# Mutations in a nanobody directed at a VOC domain-containing protein

The target is a VOC domain-containing protein, with this sequence: MIAYVTVGANDIARAERFYSAFLPALGYVLERYHGDLSYILPRQAGQSFAPPDFYVKSPFDGGAAVPGNGNMTAFEASGQAQVRALHAAALAAGGADEGQPGFRDAYGPHFYVGYLRDPDGNKIALFSSNPADPGRDG

The starting nanobody, numbered sequentially rather than by an antibody scheme, is: QLQLVESGGGLVQAGGSMRLSCAASRNIASFEVGWHRQAPGKQRELVAKIYRGSTDYADSVKGRFTISRDNTKNTVYLQMNSLKVEDTAVYYCAAWRPALRGSYWGQGTQVTVSS

Folding the sequences together gives this model.
Amino acid sequence: MIAYVTVGANDIARAERFYSAFLPALGYVLERYHGDLSYILPRQAGQSFAPPDFYVKSPFDGGAAVPGNGNMTAFEASGQAQVRALHAAALAAGGADEGQPGFRDAYGPHFYVGYLRDPDGNKIALFSSNPADPGRDG
Amino acid sequence: QLQLVESGGGLVQAGGSMRLSCAASRNIASFEVGWHRQAPGKQRELVAKIYRGSTDYADSVKGRFTISRDNTKNTVYLQMNSLKVEDTAVYYCAAWRPALRGSYWGQGTQVTVSS
């Protein structure tokens, strides 16, 4: 089980504006923790443990936060409409577009995904595989 | 933002048992929570830690102490069995987020083990 995930930020207030544009709509509760950010998703019914925490922090060594090539954090949305809405909200809150919401030929016919970069270049995915939404073929 | 209050300390004879409680002011389910102790003239030491479903113990208390939590009551417990005079200390509850700097501490509760 992944216990937590961290991303580095060079400006915590700027990162807060970005992540708070979409994480609360996905059920995350923000805690400001000694100058860093802790986004907590409460335990759902039937789970033994809460989902992993998502932390936004200044790097421990005091250097600049730098995104890792090939690293990405994915957040599941309730459906395709929410993927579109939250991707747009993240862009308006200082994110950069890394791939518009949609299907990808390389992935399954129900996998609907939008990609983003946060203000420090960390890659983020918002996705849904909700079978109540139409697949790539309808 | 988070307040911790320890209770359950007191005087106990060697070989006896005692349970400490750490009540938190809000949900601590995803915190690391630990019991530290400080004996007279010694440095504070972590004796038991719980994080989600994982527990860890100092060698000096392993097999005698058990840490547990009740997330519905925002409370963490330390069950202390087979107590020794060497366990005499002020016991502190602490809570922290892994990989983030800083922590929250309780005021401490005295445990005195008499021979």

All structures and binding outcomes here are predictions from modeled complexes, not measurements.

## Round 1: Arg101Ser

The predicted effect of Arg101Ser on binding, judged against the starting nanobody, is neutral. In the binder's CDR3, Arg101 hydrogen-bonds to the backbone of target Phe60, whereas the shorter serine only grazes target Tyr33 and His34. That hydrogen bond therefore seems to contribute little. The starting sequence remains the working design.

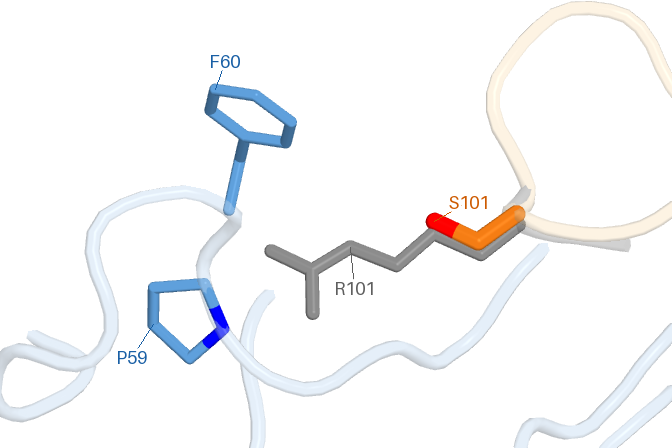
Arg101Ser beside target Pro59 and Phe60, with the old side chain in gray, the new one in orange and target residues in blue. Only one of the repeated predictions is pictured each time, with dashes for its possible hydrogen bonds; a bond that most other predictions lack is treated as absent in the text.

## Round 2: Arg97Gly

Arg97Gly is predicted to be unfavorable for binding. Arg97 in CDR3 forms salt bridges with target Glu31 and Asp53, hydrogen-bonds to target Ser38, and lies against target Tyr33, Ile40 and Tyr55. Its backbone also hydrogen-bonds to Tyr33. The glycine variant cannot be placed reliably on the target, so its contacts are unknown, but removing the side chain plausibly takes away both a complementary charge and a broad packing surface. Arg97 stays.

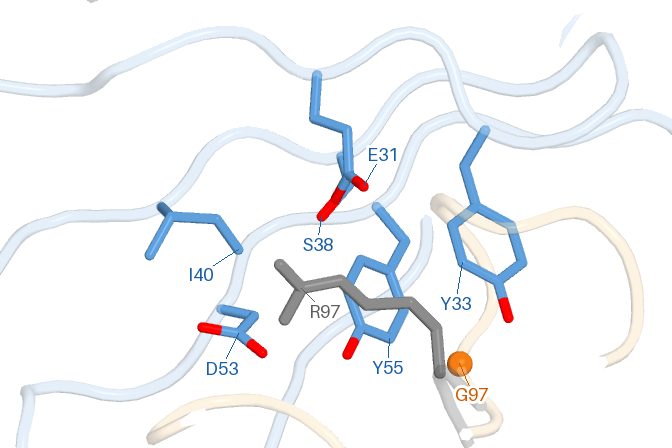
Arg97Gly, with the variant overlaid on the earlier design's pose, among target Glu31, Tyr33, Ser38, Ile40, Asp53 and Tyr55.

## Round 3: Gly53Phe and Arg97Lys

In this binder, Gly53Phe with Arg97Lys boosts predicted binding. Gly53 in CDR2 hardly reaches target Phe49, while phenylalanine rests against both Phe49 and target Met1, nonpolar partners suited to an aromatic ring.

Binder Lys97 preserves the salt bridge to target Glu31, the hydrogen bonds to target Tyr33 and Ser38, and the packing against the tyrosines. It gives up target Asp53 and Ile40, and binder Ser30 also loses its hydrogen bond to Asp53. The new packing may outweigh these losses, but this round cannot credit either mutation alone. Both enter the working design.

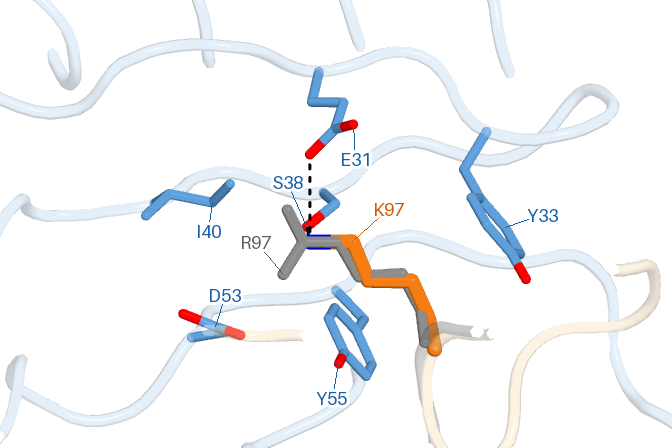
Arg97Lys with target Glu31, Tyr33, Ser38, Ile40, Asp53 and Tyr55.

## Round 4: Ala29Glu

Taken on its own, Ala29Glu appears to favor binding in the model. Ala29 in CDR1 has no persistent contact with the target, but glutamate has the reach and negative charge to form a salt bridge with target Arg43. Binder Arg52 also gains packing against target Phe49. The added charge pair is the likeliest explanation, and Glu29 is carried forward.

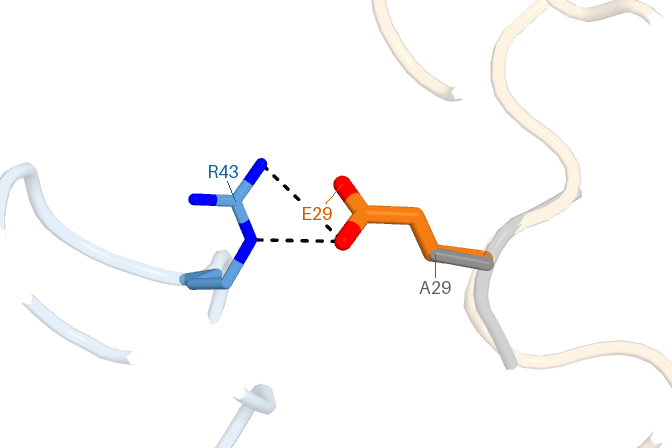
Ala29Glu with target Arg43.

## Round 5: Arg52Val

The predicted effect of Arg52Val on binding, judged against the working design, is a reduction. Arg52 in CDR2 lies against target Met1, Ala3 and Phe49, hydrogen-bonds to the backbone of target Ala3 and Ala50, and pairs with target Asp53. Valine retains only a glancing contact with Phe49. Its short, nonpolar side chain probably can neither span this surface nor satisfy the exposed backbone groups, and the mutation is dropped.

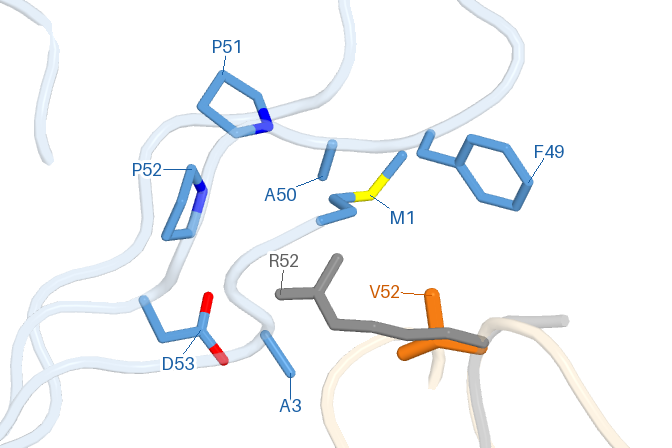
Arg52Val with target Met1, Ala3 and the stretch from Phe49 to Asp53.

## Round 6: Pro98Gly

Pro98Gly is predicted to be strongly unfavorable for binding. The ring of Pro98 in CDR3 sits against target Tyr4 and Tyr55, whereas glycine merely brushes Tyr4. Proline packs well against aromatic rings and restricts the backbone, so the large penalty may reflect both lost contact and a looser loop. The working design keeps Pro98.

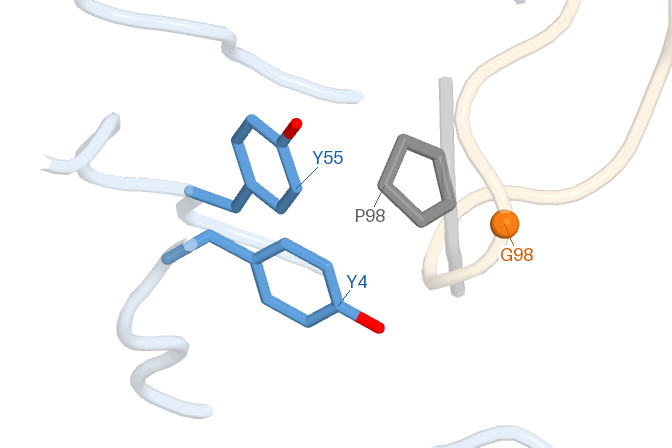
Pro98Gly with target Tyr4 and Tyr55.

## Round 7: Gly102His

In this binder, Gly102His sharply reduces predicted binding. Gly102 in CDR3 makes a backbone hydrogen bond to target Tyr33. No dependable arrangement of the complex emerges with histidine, so the cause is uncertain. There may be no room for a bulky side chain, or the loop may need a backbone conformation that glycine adopts more readily. Gly102 is retained.

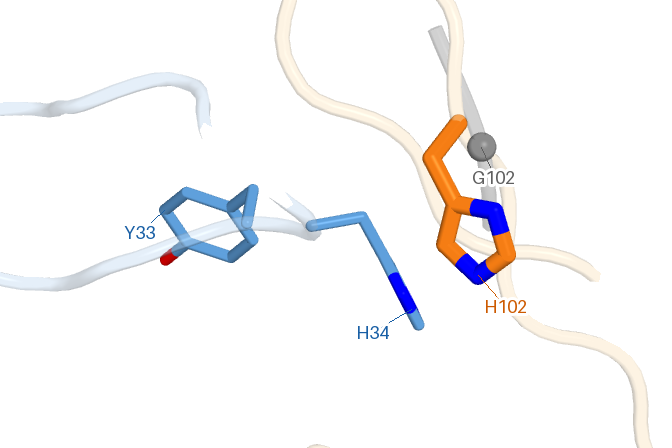
Gly102His with target Tyr33 and His34.

## Round 8: Phe31Tyr

Taken on its own, Phe31Tyr appears to favor modeled binding. Binder Phe31, in CDR1, already rests against target Glu31 and Tyr33. Tyrosine preserves that packing and adds a hydrogen bond to Glu31. The gain probably comes from offering a hydroxyl to a nearby carboxylate without sacrificing the fit of the ring. Tyr31 joins the working design.

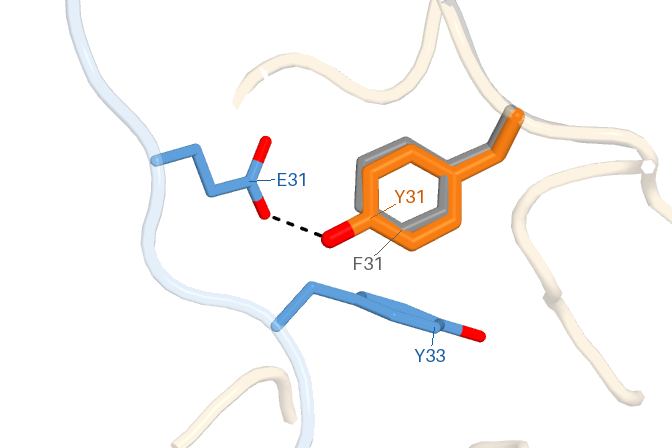
Phe31Tyr with target Glu31 and Tyr33.

## Round 9: Tyr51Arg and Arg101Tyr

The joint effect of Tyr51Arg and Arg101Tyr, judged against the working design, is a reduction in predicted binding. Tyr51 in CDR2 covers target Ala3, while arginine finds no lasting partner. Binder Arg101, which by now leans on target Phe60, becomes a tyrosine that only skims target Tyr33, His34 and Asp36.

Binder Arg52 also loses its packing against Ala3 and a hydrogen bond to the backbone of target Pro51, although binder Arg26 gains packing against target Glu31. Both mutated sites lose contact, so either could be responsible. Neither mutation is kept.

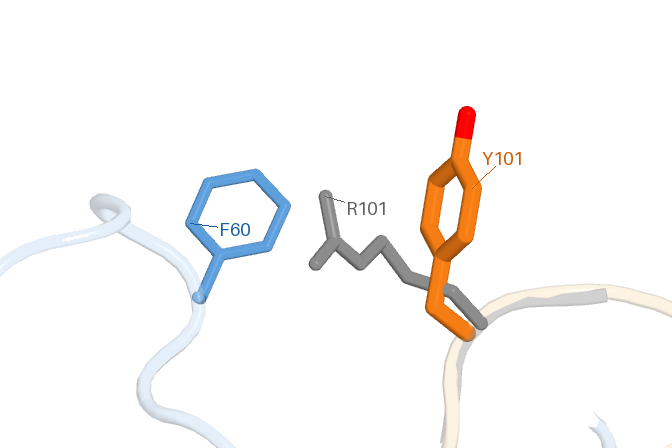
Arg101Tyr with target Phe60.

## Round 10: Phe53Thr

Phe53Thr is predicted to be neutral for binding. Binder Phe53 lies against target Met1 and Phe49, whereas threonine scarcely meets Phe49. The lost packing brings no evident penalty, which the contacts do not explain. This cautions against crediting the ring alone for the gain in round 3. Phe53 remains in the working design.

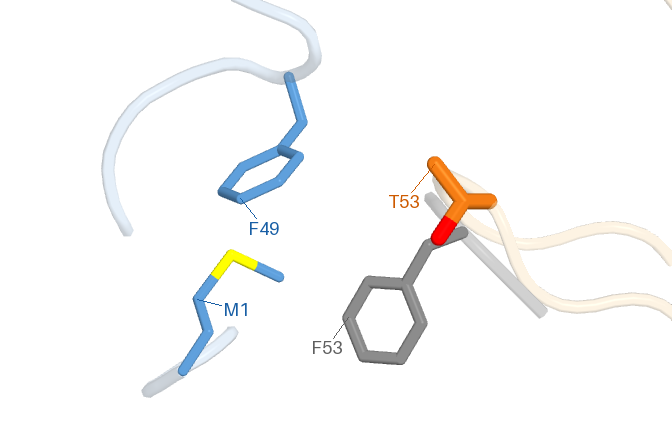
Phe53Thr with target Met1 and Phe49.

## Round 11: Arg52Tyr

In this binder, Arg52Tyr reduces predicted binding. Arginine contacts target Ala3, hydrogen-bonds to the backbone of target Ala3, Ala50 and Pro51, and forms a salt bridge with target Asp53. Tyrosine simply rests against target Met1. Binder Ser30 and Lys97 take up polar contacts with Asp53, while Ser30 leaves target Ile40.

Together with the valine result, this suggests that bulk cannot replace arginine's flexible reach and hydrogen-bond donors. Arg52 stays.

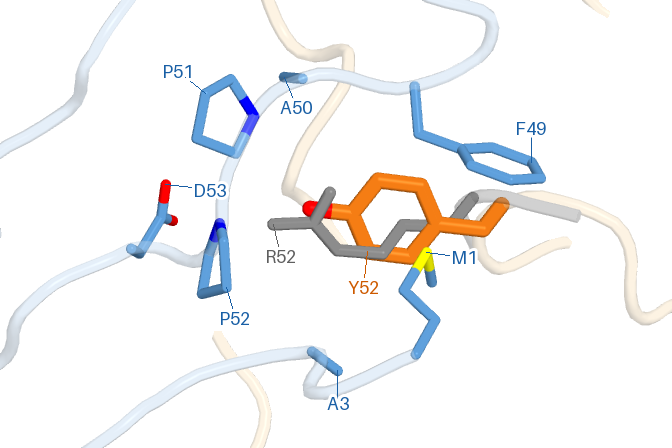
Arg52Tyr with target Met1, Ala3 and the stretch from Phe49 to Asp53.

## Round 12: Pro98Ile and Leu100Met

Taken as a pair, Pro98Ile and Leu100Met appear to disfavor binding strongly in the model. Isoleucine keeps proline's contact with target Tyr4. Methionine keeps leucine's contacts with target Tyr33, Asp36 and Tyr55 but loses target Lys57.

Elsewhere, binder Ser30 parts from target Ile40, binder Tyr51 parts from target Ala3, and binder Arg52 loses its hydrogen bond to target Pro51, while binder Arg26 gains packing against target Glu31. These scattered changes suggest that reshaping CDR3 disturbs the wider fit, though the mutations' shares cannot be separated. Both are discarded.

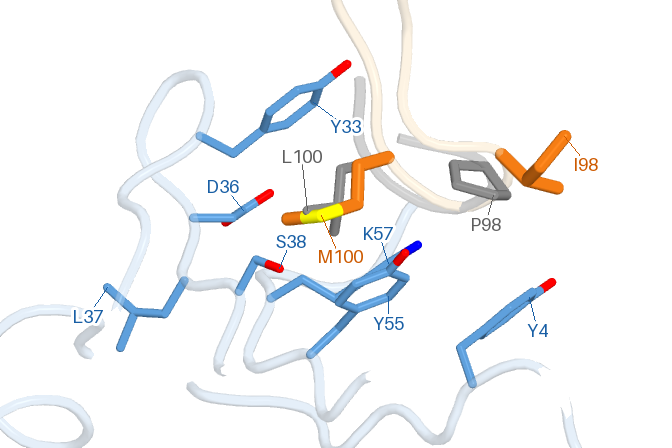
Pro98Ile and Leu100Met with target Tyr4, Tyr33, Asp36, Tyr55 and Lys57.

## Round 13: Arg52Tyr, Phe53Gly and Leu100Met

The predicted effect of Arg52Tyr, Phe53Gly and Leu100Met on binding, judged against the working design, is a large reduction. Binder Tyr52 trades arginine's polar network for packing against target Met1 and Phe49. Binder Gly53 keeps only a faint contact with Phe49, and Met100 again lacks leucine's contact with target Lys57. The nanobody shifts on the target, and its Ser30 loses target Ile40.

The penalty exceeds that of Arg52Tyr alone, suggesting that at least one of the other mutations adds to it. None is adopted.

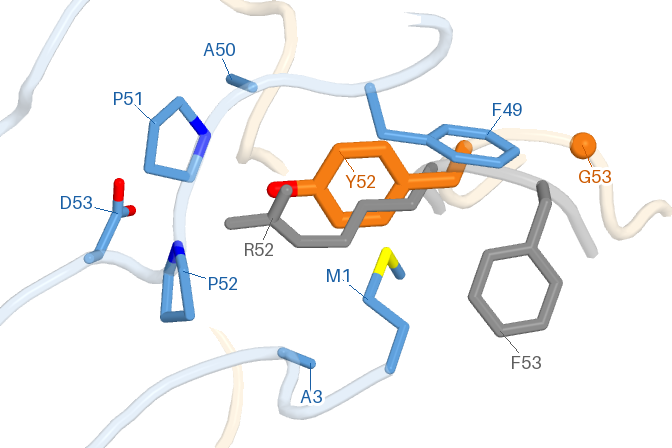
Arg52Tyr and Phe53Gly with target Met1, Ala3 and the stretch from Phe49 to Asp53.

## Round 14: Glu32Val, Asp56Ser and Arg101Lys

The combination of Glu32Val, Asp56Ser and Arg101Lys is predicted to be favorable for binding. Binder positions 32 in CDR1 and 56 in CDR2 make no sustained target contact before or after, and Lys101 rests against target Phe60 as arginine does. Binder Arg52 even loses its salt bridge to target Asp53 and its hydrogen bonds to target Ala3 and Pro51.

The contacts do not account for the gain. Removing negative charge might ease the approach to the site's acidic residues or alter loop conformation, but this is conjecture. All three mutations are carried forward.

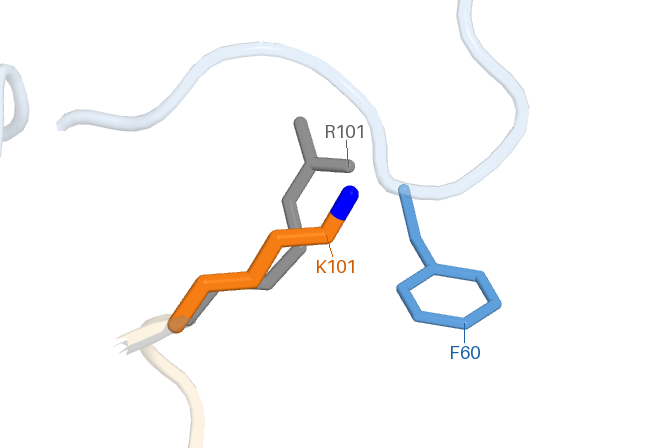
Arg101Lys with target Phe60.

## Round 15: Glu29Ala, Tyr51Asn and Arg52Tyr

In this binder, Glu29Ala, Tyr51Asn and Arg52Tyr together greatly reduce predicted binding. Alanine removes the salt bridge to target Arg43, and asparagine gives up tyrosine's packing against target Ala3. Binder Tyr52 still meets target Phe49 but loses Ala3 and the hydrogen bond to the backbone of target Ala50. Binder Phe53 gains contact with target Met1, while binder Pro98 loses target Tyr55.

Rounds 4 and 11 suggest that positions 29 and 52 both contribute, leaving the role of position 51 unresolved. The working design is unchanged.

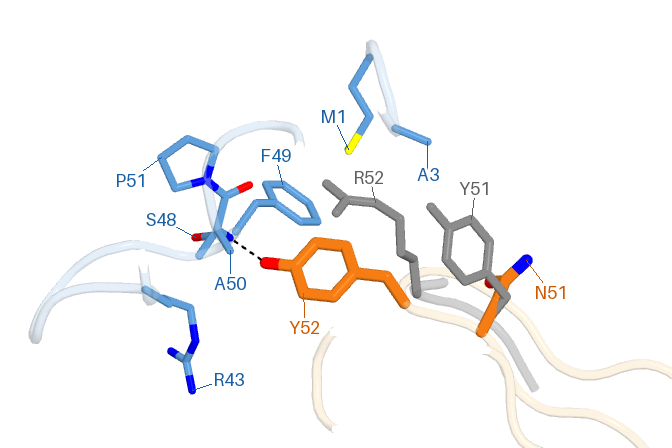
Tyr51Asn and Arg52Tyr with target Met1, Ala3, Arg43 and the stretch from Ser48 to Pro51.

## Round 16: Lys97Ile

Taken on its own, Lys97Ile appears to disfavor modeled binding strongly. Isoleucine keeps the backbone hydrogen bond to target Tyr33 and the packing against target Tyr33 and Tyr55, but loses the salt bridge to target Glu31 and the hydrogen bond to target Ser38. Binder Pro98 also parts from Tyr55. New hydrogen bonds from binder Ser30 and Arg52, to target Asp53 and Ala3 respectively, do not compensate.

With both glycine and isoleucine disfavored, this position seems to need a long, positively charged side chain. Lys97 is retained.

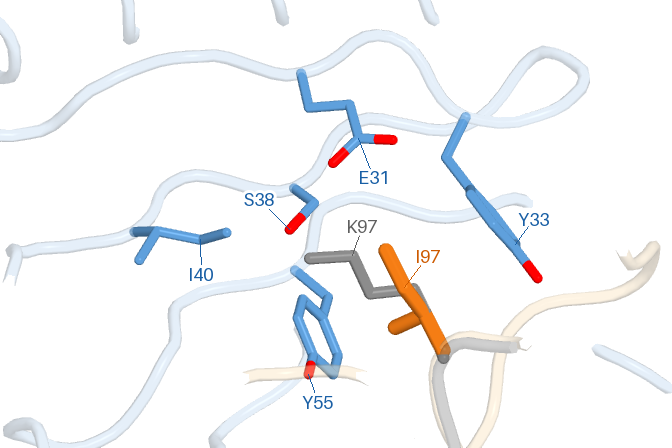
Lys97Ile with target Glu31, Tyr33, Ser38, Ile40 and Tyr55.

## The design with Ala29Glu, Phe31Tyr, Glu32Val, Gly53Phe, Asp56Ser, Arg97Lys and Arg101Lys

The best design overall is the one reached in round 14. It is predicted to bind far better than the starting nanobody, with moderate confidence in the modeled interface.

Its sequence is: QLQLVESGGGLVQAGGSMRLSCAASRNIESYVVGWHRQAPGKQRELVAKIYRFSTSYADSVKGRFTISRDNTKNTVYLQMNSLKVEDTAVYYCAAWKPALKGSYWGQGTQVTVSS

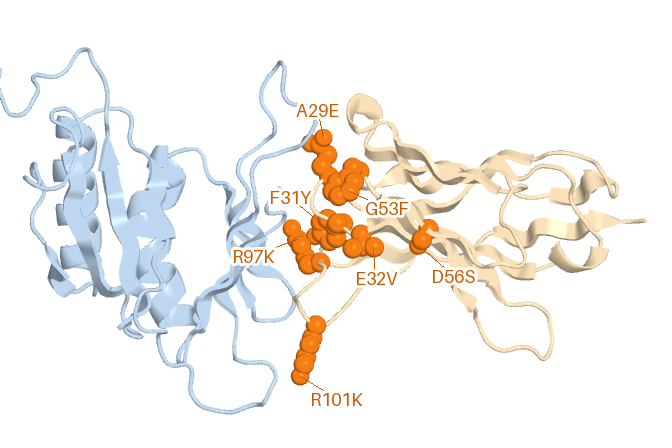
The whole final complex, with the target in pale blue, the binder in pale orange and side chains that differ from the start as orange spheres.

The predictions favor a CDR3 fitted closely to target Tyr4, Tyr33 and Tyr55. In the binder, this means lysine or arginine at 97 to reach target Glu31 and Ser38, proline at 98 and glycine at 102. Leucine is the safer choice at 100, although methionine is tested only alongside other mutations.

In CDR1, they favor glutamate at 29 to pair with target Arg43 and tyrosine at 31 to hydrogen-bond to target Glu31. In CDR2, they favor arginine at 52, reaching target Ala3, Phe49 and the backbone of Ala50, though its salt bridge appears dispensable. Support for binder Tyr51 is less direct, and binder positions 53 and 101 tolerate threonine and serine respectively. Binder Val32, Ser56 and Lys101 are supported only as a group.

The changes to avoid, on these predictions, are removing the positive side chain at binder position 97, replacing Pro98, adding bulk at Gly102, and exchanging Arg52 for a short nonpolar or an aromatic residue.